Engineer: The target is a Tsi6 domain-containing protein from Gammaproteobacteria, with this sequence: MSQEALKLAVCERALLLLQAQPNAFIVPIYTSVEAQLHWLIDYFSGKETDMKRLHTLTFGHYAVRELSPRYGELYAGLNAAFYVAEKTREGVKVDVSLLEDFLATRV

The starting minibinder is: SQAEIIEALDEDSLEEVLEEIIEENEGNEEFAEVVEIVSYILEQLEEIKRIEDPRKRKFLLAALKEVLKSLLRTYPEAFEPVLN

Analyst: Every structure and binding outcome here is computed rather than measured.

Engineer: The first trial changes the binder's fourth helix: aspartate in place of Ala63, which touches target Asn79, and tyrosine in place of Arg73, which forms a salt bridge with target Glu86. How does predicted affinity change?

Analyst: It falls sharply, and no reliable pose emerges. Crowding a charge against Asn79 or losing the salt bridge could be responsible. The start remains the working design.

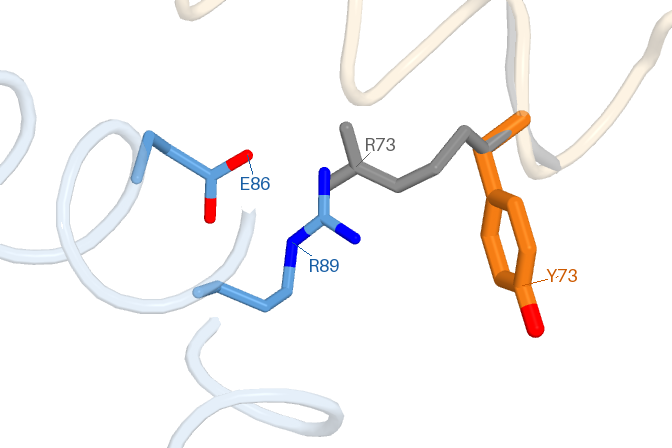
Tyrosine in place of Arg73, overlaid on the earlier pose near target Glu86 and Arg89, with old side chain gray, new orange and target blue. Here and below, any dashes link polar atoms that lie close in one sampled model; the discussion ignores those that don't recur across predictions.

Engineer: Take glycine in place of Glu47, a third-helix residue touching target Pro69 and pairing with Arg70, plus isoleucine in place of Leu60, against target Tyr75 and Ala76. Is this variant predicted to bind less well?

Analyst: Yes, predicted binding is far weaker, with the binder's placement uncertain. Glycine cannot form the salt bridge, and both replacements suit helices less well, so either might contribute.

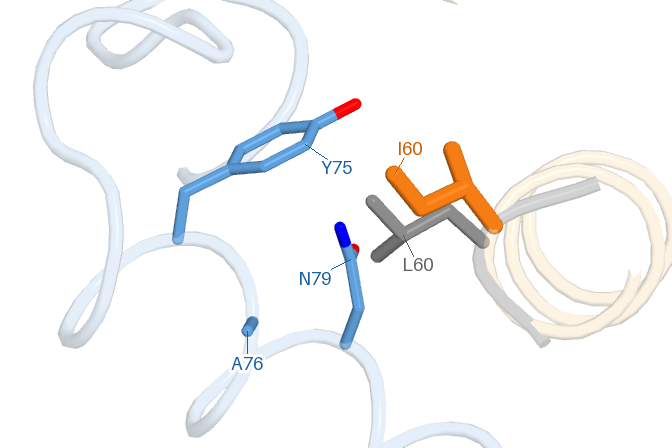
Isoleucine in place of Leu60, near target Tyr75, Ala76 and Asn79.

Engineer: Where does the binder stand with alanine in place of Glu36, which pairs with target Arg65, and glycine in place of Leu71, which rests on target His61?

Analyst: Far behind the working design in predicted binding. Ala36 makes no lasting contact, Gly71 only grazes His61, and binder Gln44 leaves target Pro69. Stripping away charge pairing and hydrophobic cover together probably loosens the interface.

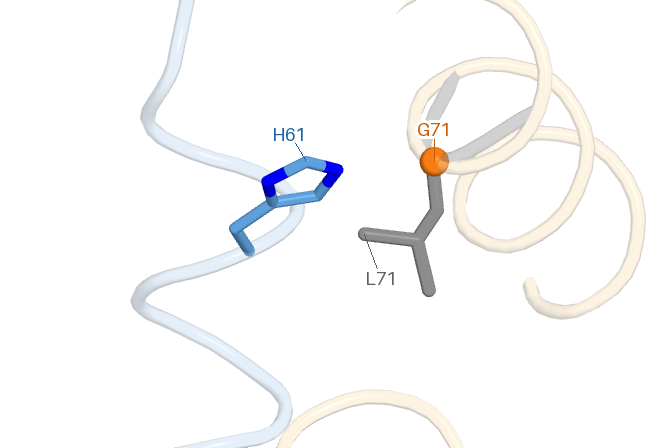
Glycine in place of Leu71, beside target His61.

Engineer: Next is phenylalanine in place of Ile48, which skims target Pro69 and Tyr75, with alanine in place of Val67, nestled among target Gly60, His61, Val64 and Phe82. What happens to predicted affinity?

Analyst: It drops steeply, leaving no trustworthy pose. Alanine probably underfills valine's hollow, though the added ring could also interfere.

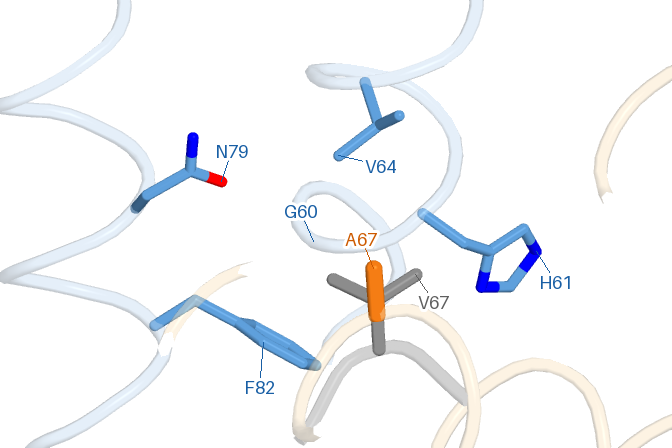
Alanine in place of Val67, among target Gly60, His61, Val64 and Phe82.

Engineer: Consider alanine in place of Arg50, which has no steady target contact, and serine in place of Glu66. That fourth-helix glutamate touches target Phe82 and Tyr83 and pairs with Lys87, close to Glu86 and Glu90. Is binding expected to weaken?

Analyst: No, better binding is predicted, and this becomes the working design. Ser66 touches target Glu86, while Ala50 stays clear of the target. Relieving repulsion from the two target glutamates plausibly outweighs the lost salt bridge, although neither mutation is tested alone.

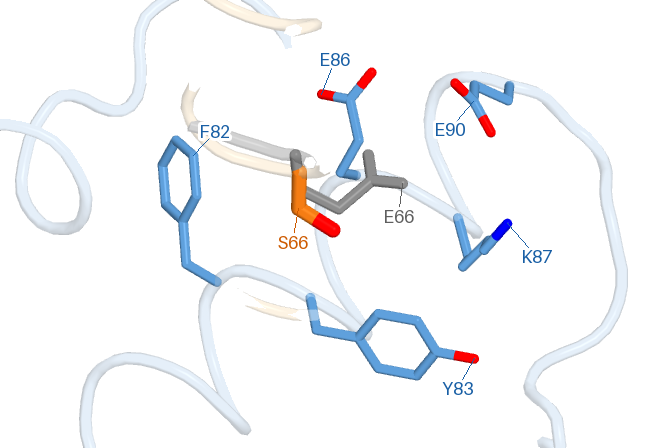
Serine in place of Glu66, near target Phe82, Glu86, Lys87 and Glu90.

Engineer: Along the same helix come isoleucine in place of Lys58, phenylalanine in place of Leu60, and glycine in place of Ala63. The originals touch target Leu98, the Tyr75 and Ala76 pair, and Asn79, respectively. Where does this variant stand?

Analyst: Ahead in predicted binding, so all three carry forward. Phe60 keeps leucine's partners, while Ile58 and Gly63 only brush theirs. Binder Phe59 trades target Leu99 for Phe102, and binder Ser66 and Lys69 gain packing on target Phe82 and Glu90. The helix may seat better, but the credit is shared.

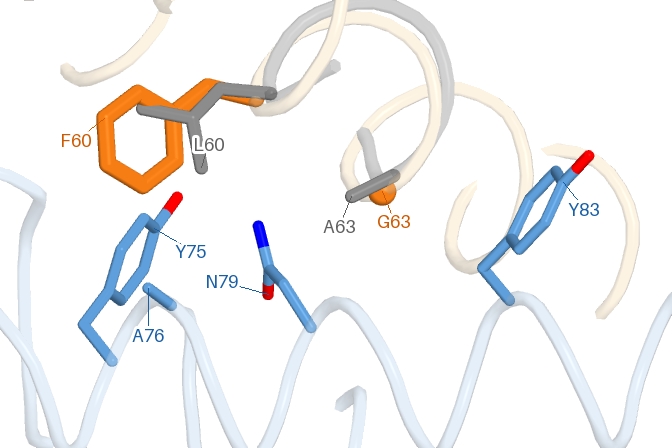
Phenylalanine in place of Leu60 and glycine in place of Ala63, near target Tyr75, Ala76 and Asn79.

Engineer: Now take phenylalanine in place of Ile37, leucine in place of Phe60, and aspartate in place of Ser70. Ile37, in the third helix, touches target Val64 and Arg65, and Phe60 touches target Tyr75 and Ala76. Ser70 hydrogen-bonds to target His61 and touches Phe82. How does predicted affinity respond?

Analyst: It falls a long way. Phe37 reaches target His61 and Leu60 retains its neighbours. Asp70 keeps the hydrogen bond and pairs with target Arg89, but sits near Glu86. That repulsion may cost more than the salt bridge repays, though the other mutations cloud the cause.

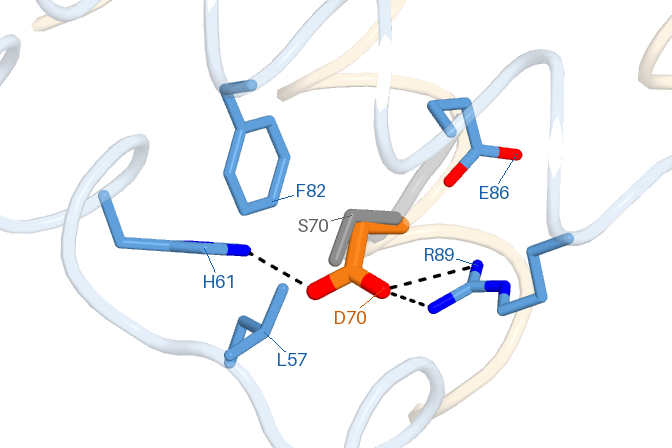
Aspartate in place of Ser70, near target His61, Phe82, Glu86 and Arg89.

Engineer: Suppose aspartate in place of Ser70, beside target His61 and Phe82, accompanies tyrosine in place of Phe59, which packs against target Ala76, Ala80, Leu98 and Phe102. Is weaker binding predicted?

Analyst: Yes, it is predicted to be much weaker. Tyr59 hydrogen-bonds to the backbone of target Asp101 and Phe102 but leaves both alanines, and Asp70 again neighbours target Glu86. The hydroxyl may draw the ring out of its nonpolar pocket.

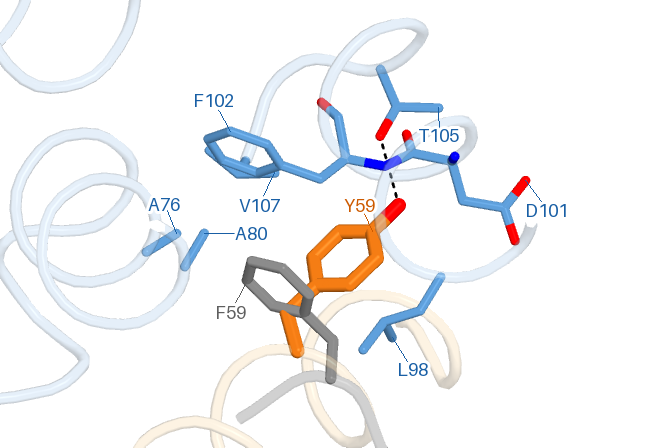
Tyrosine in place of Phe59, near target Ala76, Ala80, Leu98 and Phe102.

Engineer: Try serine in place of Glu47, methionine in place of Ala62, and phenylalanine in place of Leu64. Glu47 pairs with target Arg70, Ala62 touches target Tyr83, and Leu64 grazes target Val64, Tyr75 and Asn79. How does that compare?

Analyst: It is predicted to trail the working design. Met62 reaches target Leu98, but Phe64 adds little, Ser47 lacks the salt bridge, and binder Gln44 loses packing on target Val64 and Ser68. The extra bulk apparently fails to offset those losses.

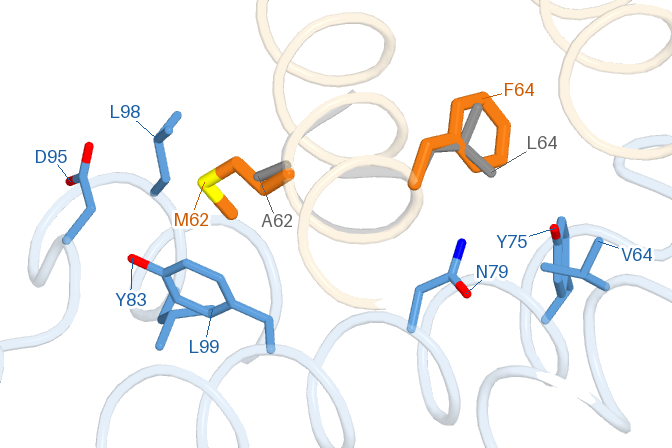
Methionine in place of Ala62 and phenylalanine in place of Leu64, near target Tyr75, Asn79, Tyr83 and Leu98.

Engineer: What is the predicted effect of proline in place of Glu47, the partner of target Arg70, with tyrosine in place of Phe59, in the target's Ala76 and Ala80 pocket?

Analyst: A large fall in computed affinity. Pro47 touches target Pro69 without the salt bridge, and Tyr59 leaves the alanines. Binder Gln44 loses its hydrogen bond to the backbone of target Leu67, perhaps because proline distorts the third helix.

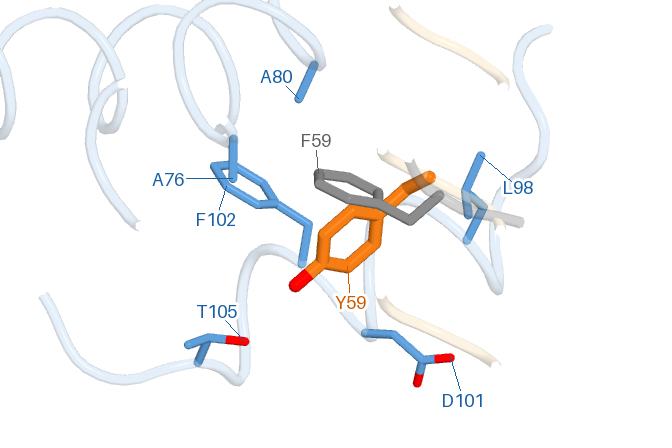
Tyrosine in place of Phe59, beside target Ala76, Ala80, Leu98 and Phe102.

Engineer: Take glutamate in place of Ile58, lightly touching target Leu98, and proline in place of Ser66, against target Phe82, Tyr83 and Glu86. Is binding expected to suffer?

Analyst: Yes, weaker binding is predicted. Glu58 packs against Leu98 and Pro66 keeps serine's partners, yet binder Ala62 and Lys69 lose packing on target Tyr83 and Glu90. A mid-helix proline may bend the binding surface.

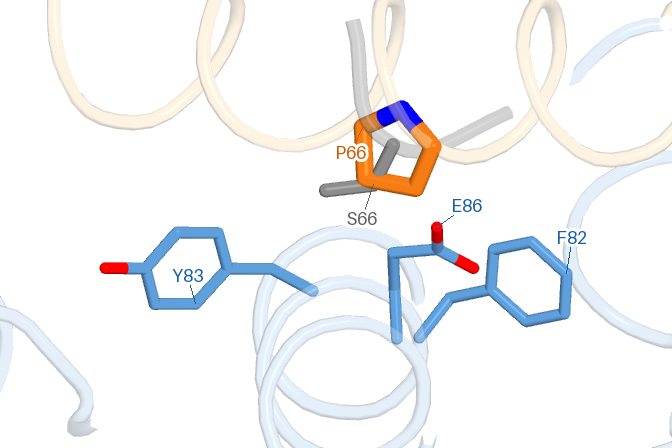
Proline in place of Ser66, near target Phe82, Tyr83 and Glu86.

Engineer: Where do we stand with lysine in place of Tyr40, lying on target Val64 and Arg65, and lysine in place of Arg55, paired with target Asp101?

Analyst: Ahead, by prediction, making this the working design. Lys40 retains only Val64, Lys55 preserves the salt bridge, and binder Arg73 stops packing against target Arg89. These contacts offer no clear explanation for the gain.

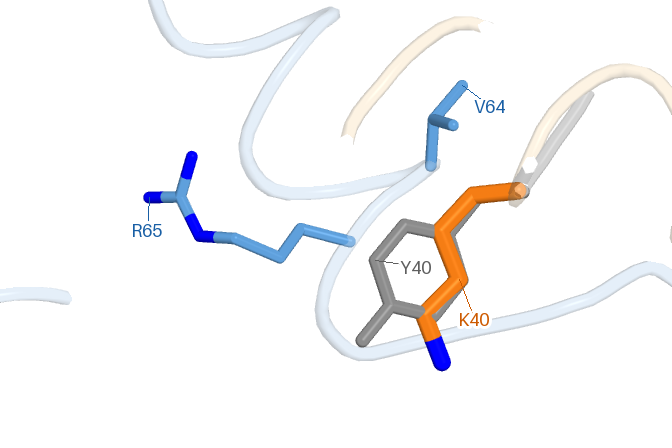
Lysine in place of Tyr40, near target Val64 and Arg65.

Engineer: Next is lysine in place of Ile5, a first-helix residue without steady target contact, and phenylalanine in place of Ile37, against target Arg65. Which way does predicted affinity move?

Analyst: Down. Lys5 stays off the target. Phe37 adds target His61, while binder Val67 loses that contact and binder Ile58 leaves target Leu98. The ring may displace existing packing, though an effect of Lys5 on the fold remains possible.

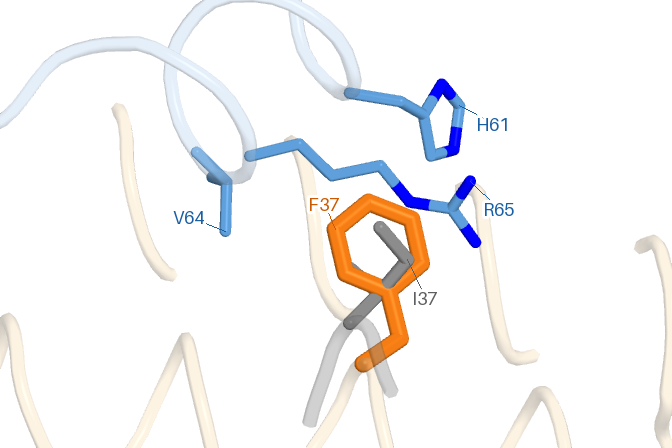
Phenylalanine in place of Ile37, near target His61, Val64 and Arg65.

Engineer: Combine glutamine in place of Phe31, a loop residue clear of the target, with tyrosine in place of Phe59 and aspartate in place of Ser70. Those two touch the target's alanine pocket and His61, respectively. Is binding expected to weaken?

Analyst: Yes, greatly. Gln31 makes no steady contact, and Tyr59 leaves the alanines and hydrogen-bonds to target Thr105. Asp70 pairs with target Arg89, but binder Arg73 loses its bridge to target Glu86. The new polar contacts seem a poor exchange.

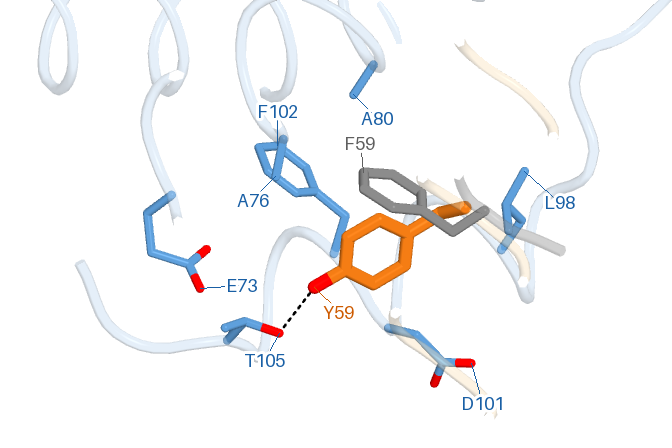
Tyrosine in place of Phe59, near target Ala76, Ala80, Phe102 and Thr105.

Engineer: Pair those same mutations at 59 and 70 with asparagine in place of Gln44. This third-helix glutamine hydrogen-bonds to target Tyr75 and the backbone of Val64 and Leu67. Where does that land?

Analyst: Far behind in the predictions. The shorter Asn44 keeps its bonds to Val64 and Tyr75 but misses Leu67. Tyr59 again leaves the alanines, and Asp70 lacks the hydrogen bond to target His61. Any of these could contribute.

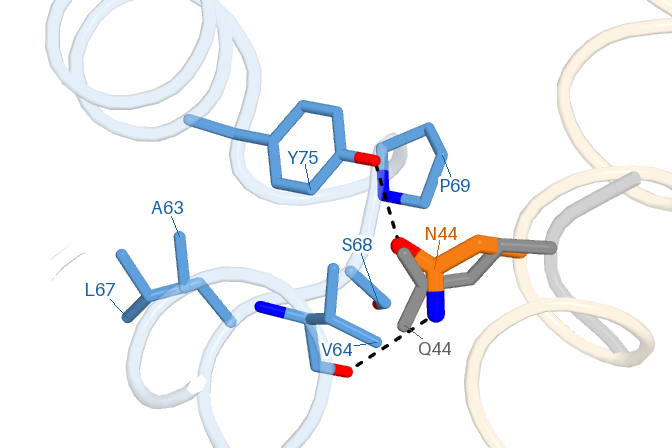
Asparagine in place of Gln44, near target Val64, Leu67 and Tyr75.

Engineer: What happens to predicted affinity with asparagine in place of Gln44, given those hydrogen bonds, and alanine in place of Ile41, which touches target Val64?

Analyst: It holds about steady, and the working design stays. Ala41 hardly reaches Val64, and Asn44 still bonds to Val64 and Tyr75. Binder Lys40 and Ile48 pick up target Arg65 and Pro69, possibly compensating. The bond to Leu67 looks dispensable here.

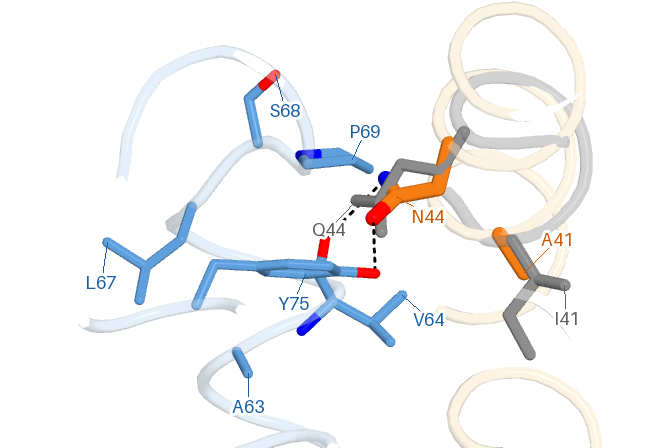
Asparagine in place of Gln44 and alanine in place of Ile41, near target Val64, Pro69 and Tyr75.

Engineer: Consider proline in place of Glu29, in a loop off the interface, lysine in place of Ile58, on target Leu98, and leucine in place of Phe60, on target Tyr75 and Ala76. Does predicted binding decline?

Analyst: No, comparable binding is expected, and nothing carries forward. Pro29 stays clear and Lys58 skims Leu98. Leu60 keeps the packing but lacks a backbone hydrogen bond to target Asn79. Since 58 and 60 have reverted, Gly63 may underlie their trial's earlier gain, though Pro29 complicates that inference.

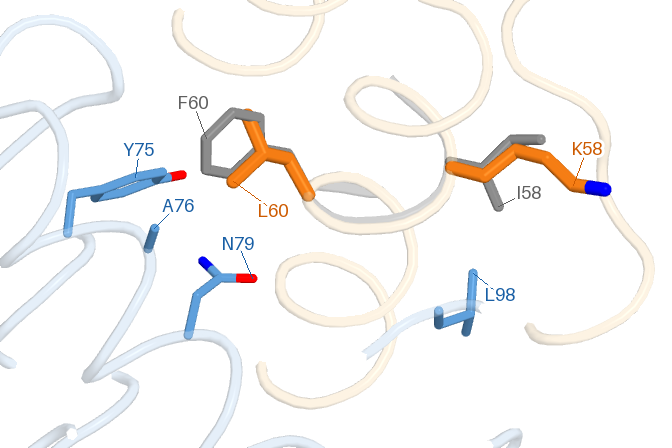
Leucine in place of Phe60 and lysine in place of Ile58, near target Tyr75, Ala76 and Leu98.

Engineer: How does the binder compare with asparagine in place of Gln44, bonded to target Val64, Leu67 and Tyr75, plus tyrosine in place of Phe59, from the alanine pocket?

Analyst: It is predicted to fall behind. Asn44 misses Leu67, Tyr59 leaves target Ala76 and Ala80, and binder Ser70 loses its bond to target His61. Asparagine is tolerated alongside Ala41, so tyrosine is the likelier cause.

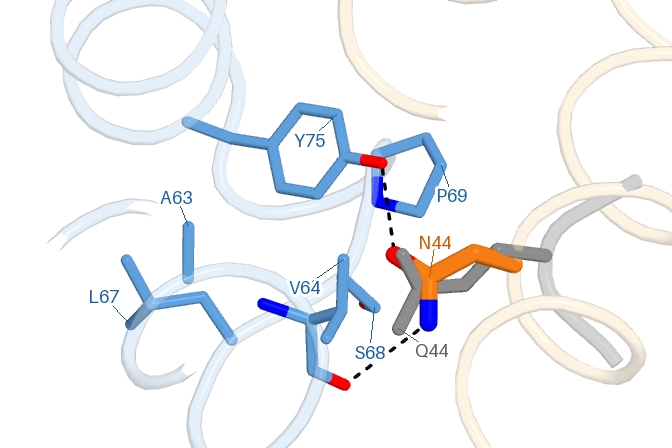
Asparagine in place of Gln44, beside target Val64, Ser68, Pro69 and Tyr75.

Engineer: On this working design, take just tyrosine in place of Phe59, in that pocket, and aspartate in place of Ser70, bonded to target His61. How does predicted affinity change?

Analyst: It falls sharply. Tyr59 again abandons the alanines. Asp70 pairs with target Arg89 but misses the His61 bond, and binder Arg73 loses target Glu86. The drop exceeds that of tyrosine with Asn44, suggesting aspartate adds its own penalty.

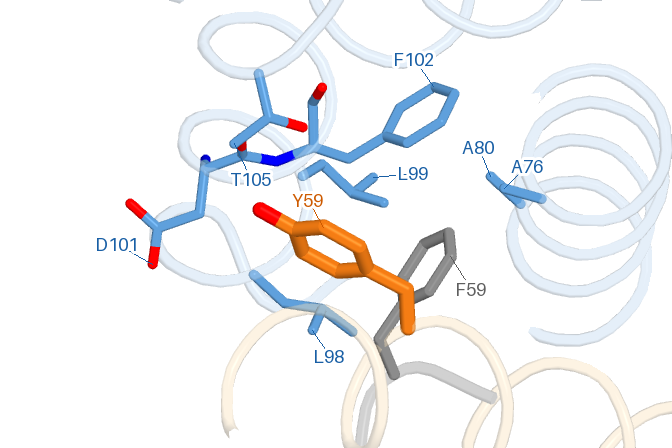
Tyrosine in place of Phe59, among target Ala76, Ala80, Leu98 and Phe102.

Engineer: Which design is best overall?

Analyst: The one carrying Lys40, Ala50, Lys55, Ile58, Phe60, Gly63 and Ser66. It is predicted to bind far better than the start, with a confidently modelled interface: SQAEIIEALDEDSLEEVLEEIIEENEGNEEFAEVVEIVSKILEQLEEIKAIEDPKKRIFFLAGLKSVLKSLLRTYPEAFEPVLN

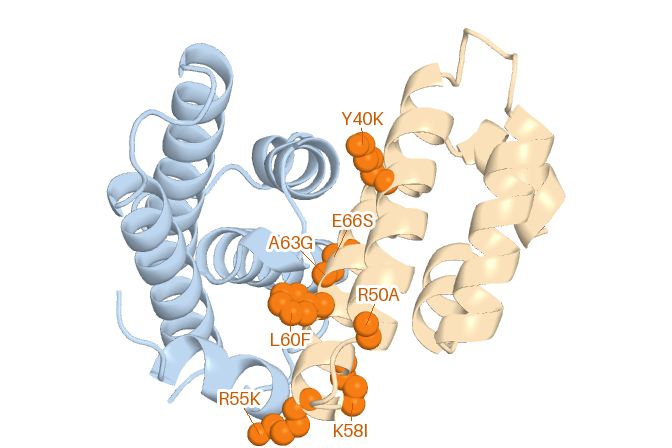
The final complex, with target pale blue, binder pale orange and side chains that differ from the start as orange spheres.

Engineer: What does this target want from a binder?

Analyst: The predictions favor nonpolar packing along the binder's fourth helix: phenylalanine at 59 against target Ala76, Ala80, Leu98 and Phe102, phenylalanine or leucine at 60, valine at 67 and leucine at 71. They favor small, uncharged residues at 63, 66 and 70, with serine at 70 bonding to target His61.

On the third helix, they favor an amide at 44 for target Tyr75 and the Val64 backbone, and glutamate at 47 for target Arg70. Positive binder residues at 55, 69 and 73 complement target Asp101, Glu90 and Glu86.

Although mutations are only tested in combination, the predictions argue against tyrosine at 59, phenylalanine at 37, prolines within the contacting helices, and acidic side chains near target Glu86, even when these offer a salt bridge.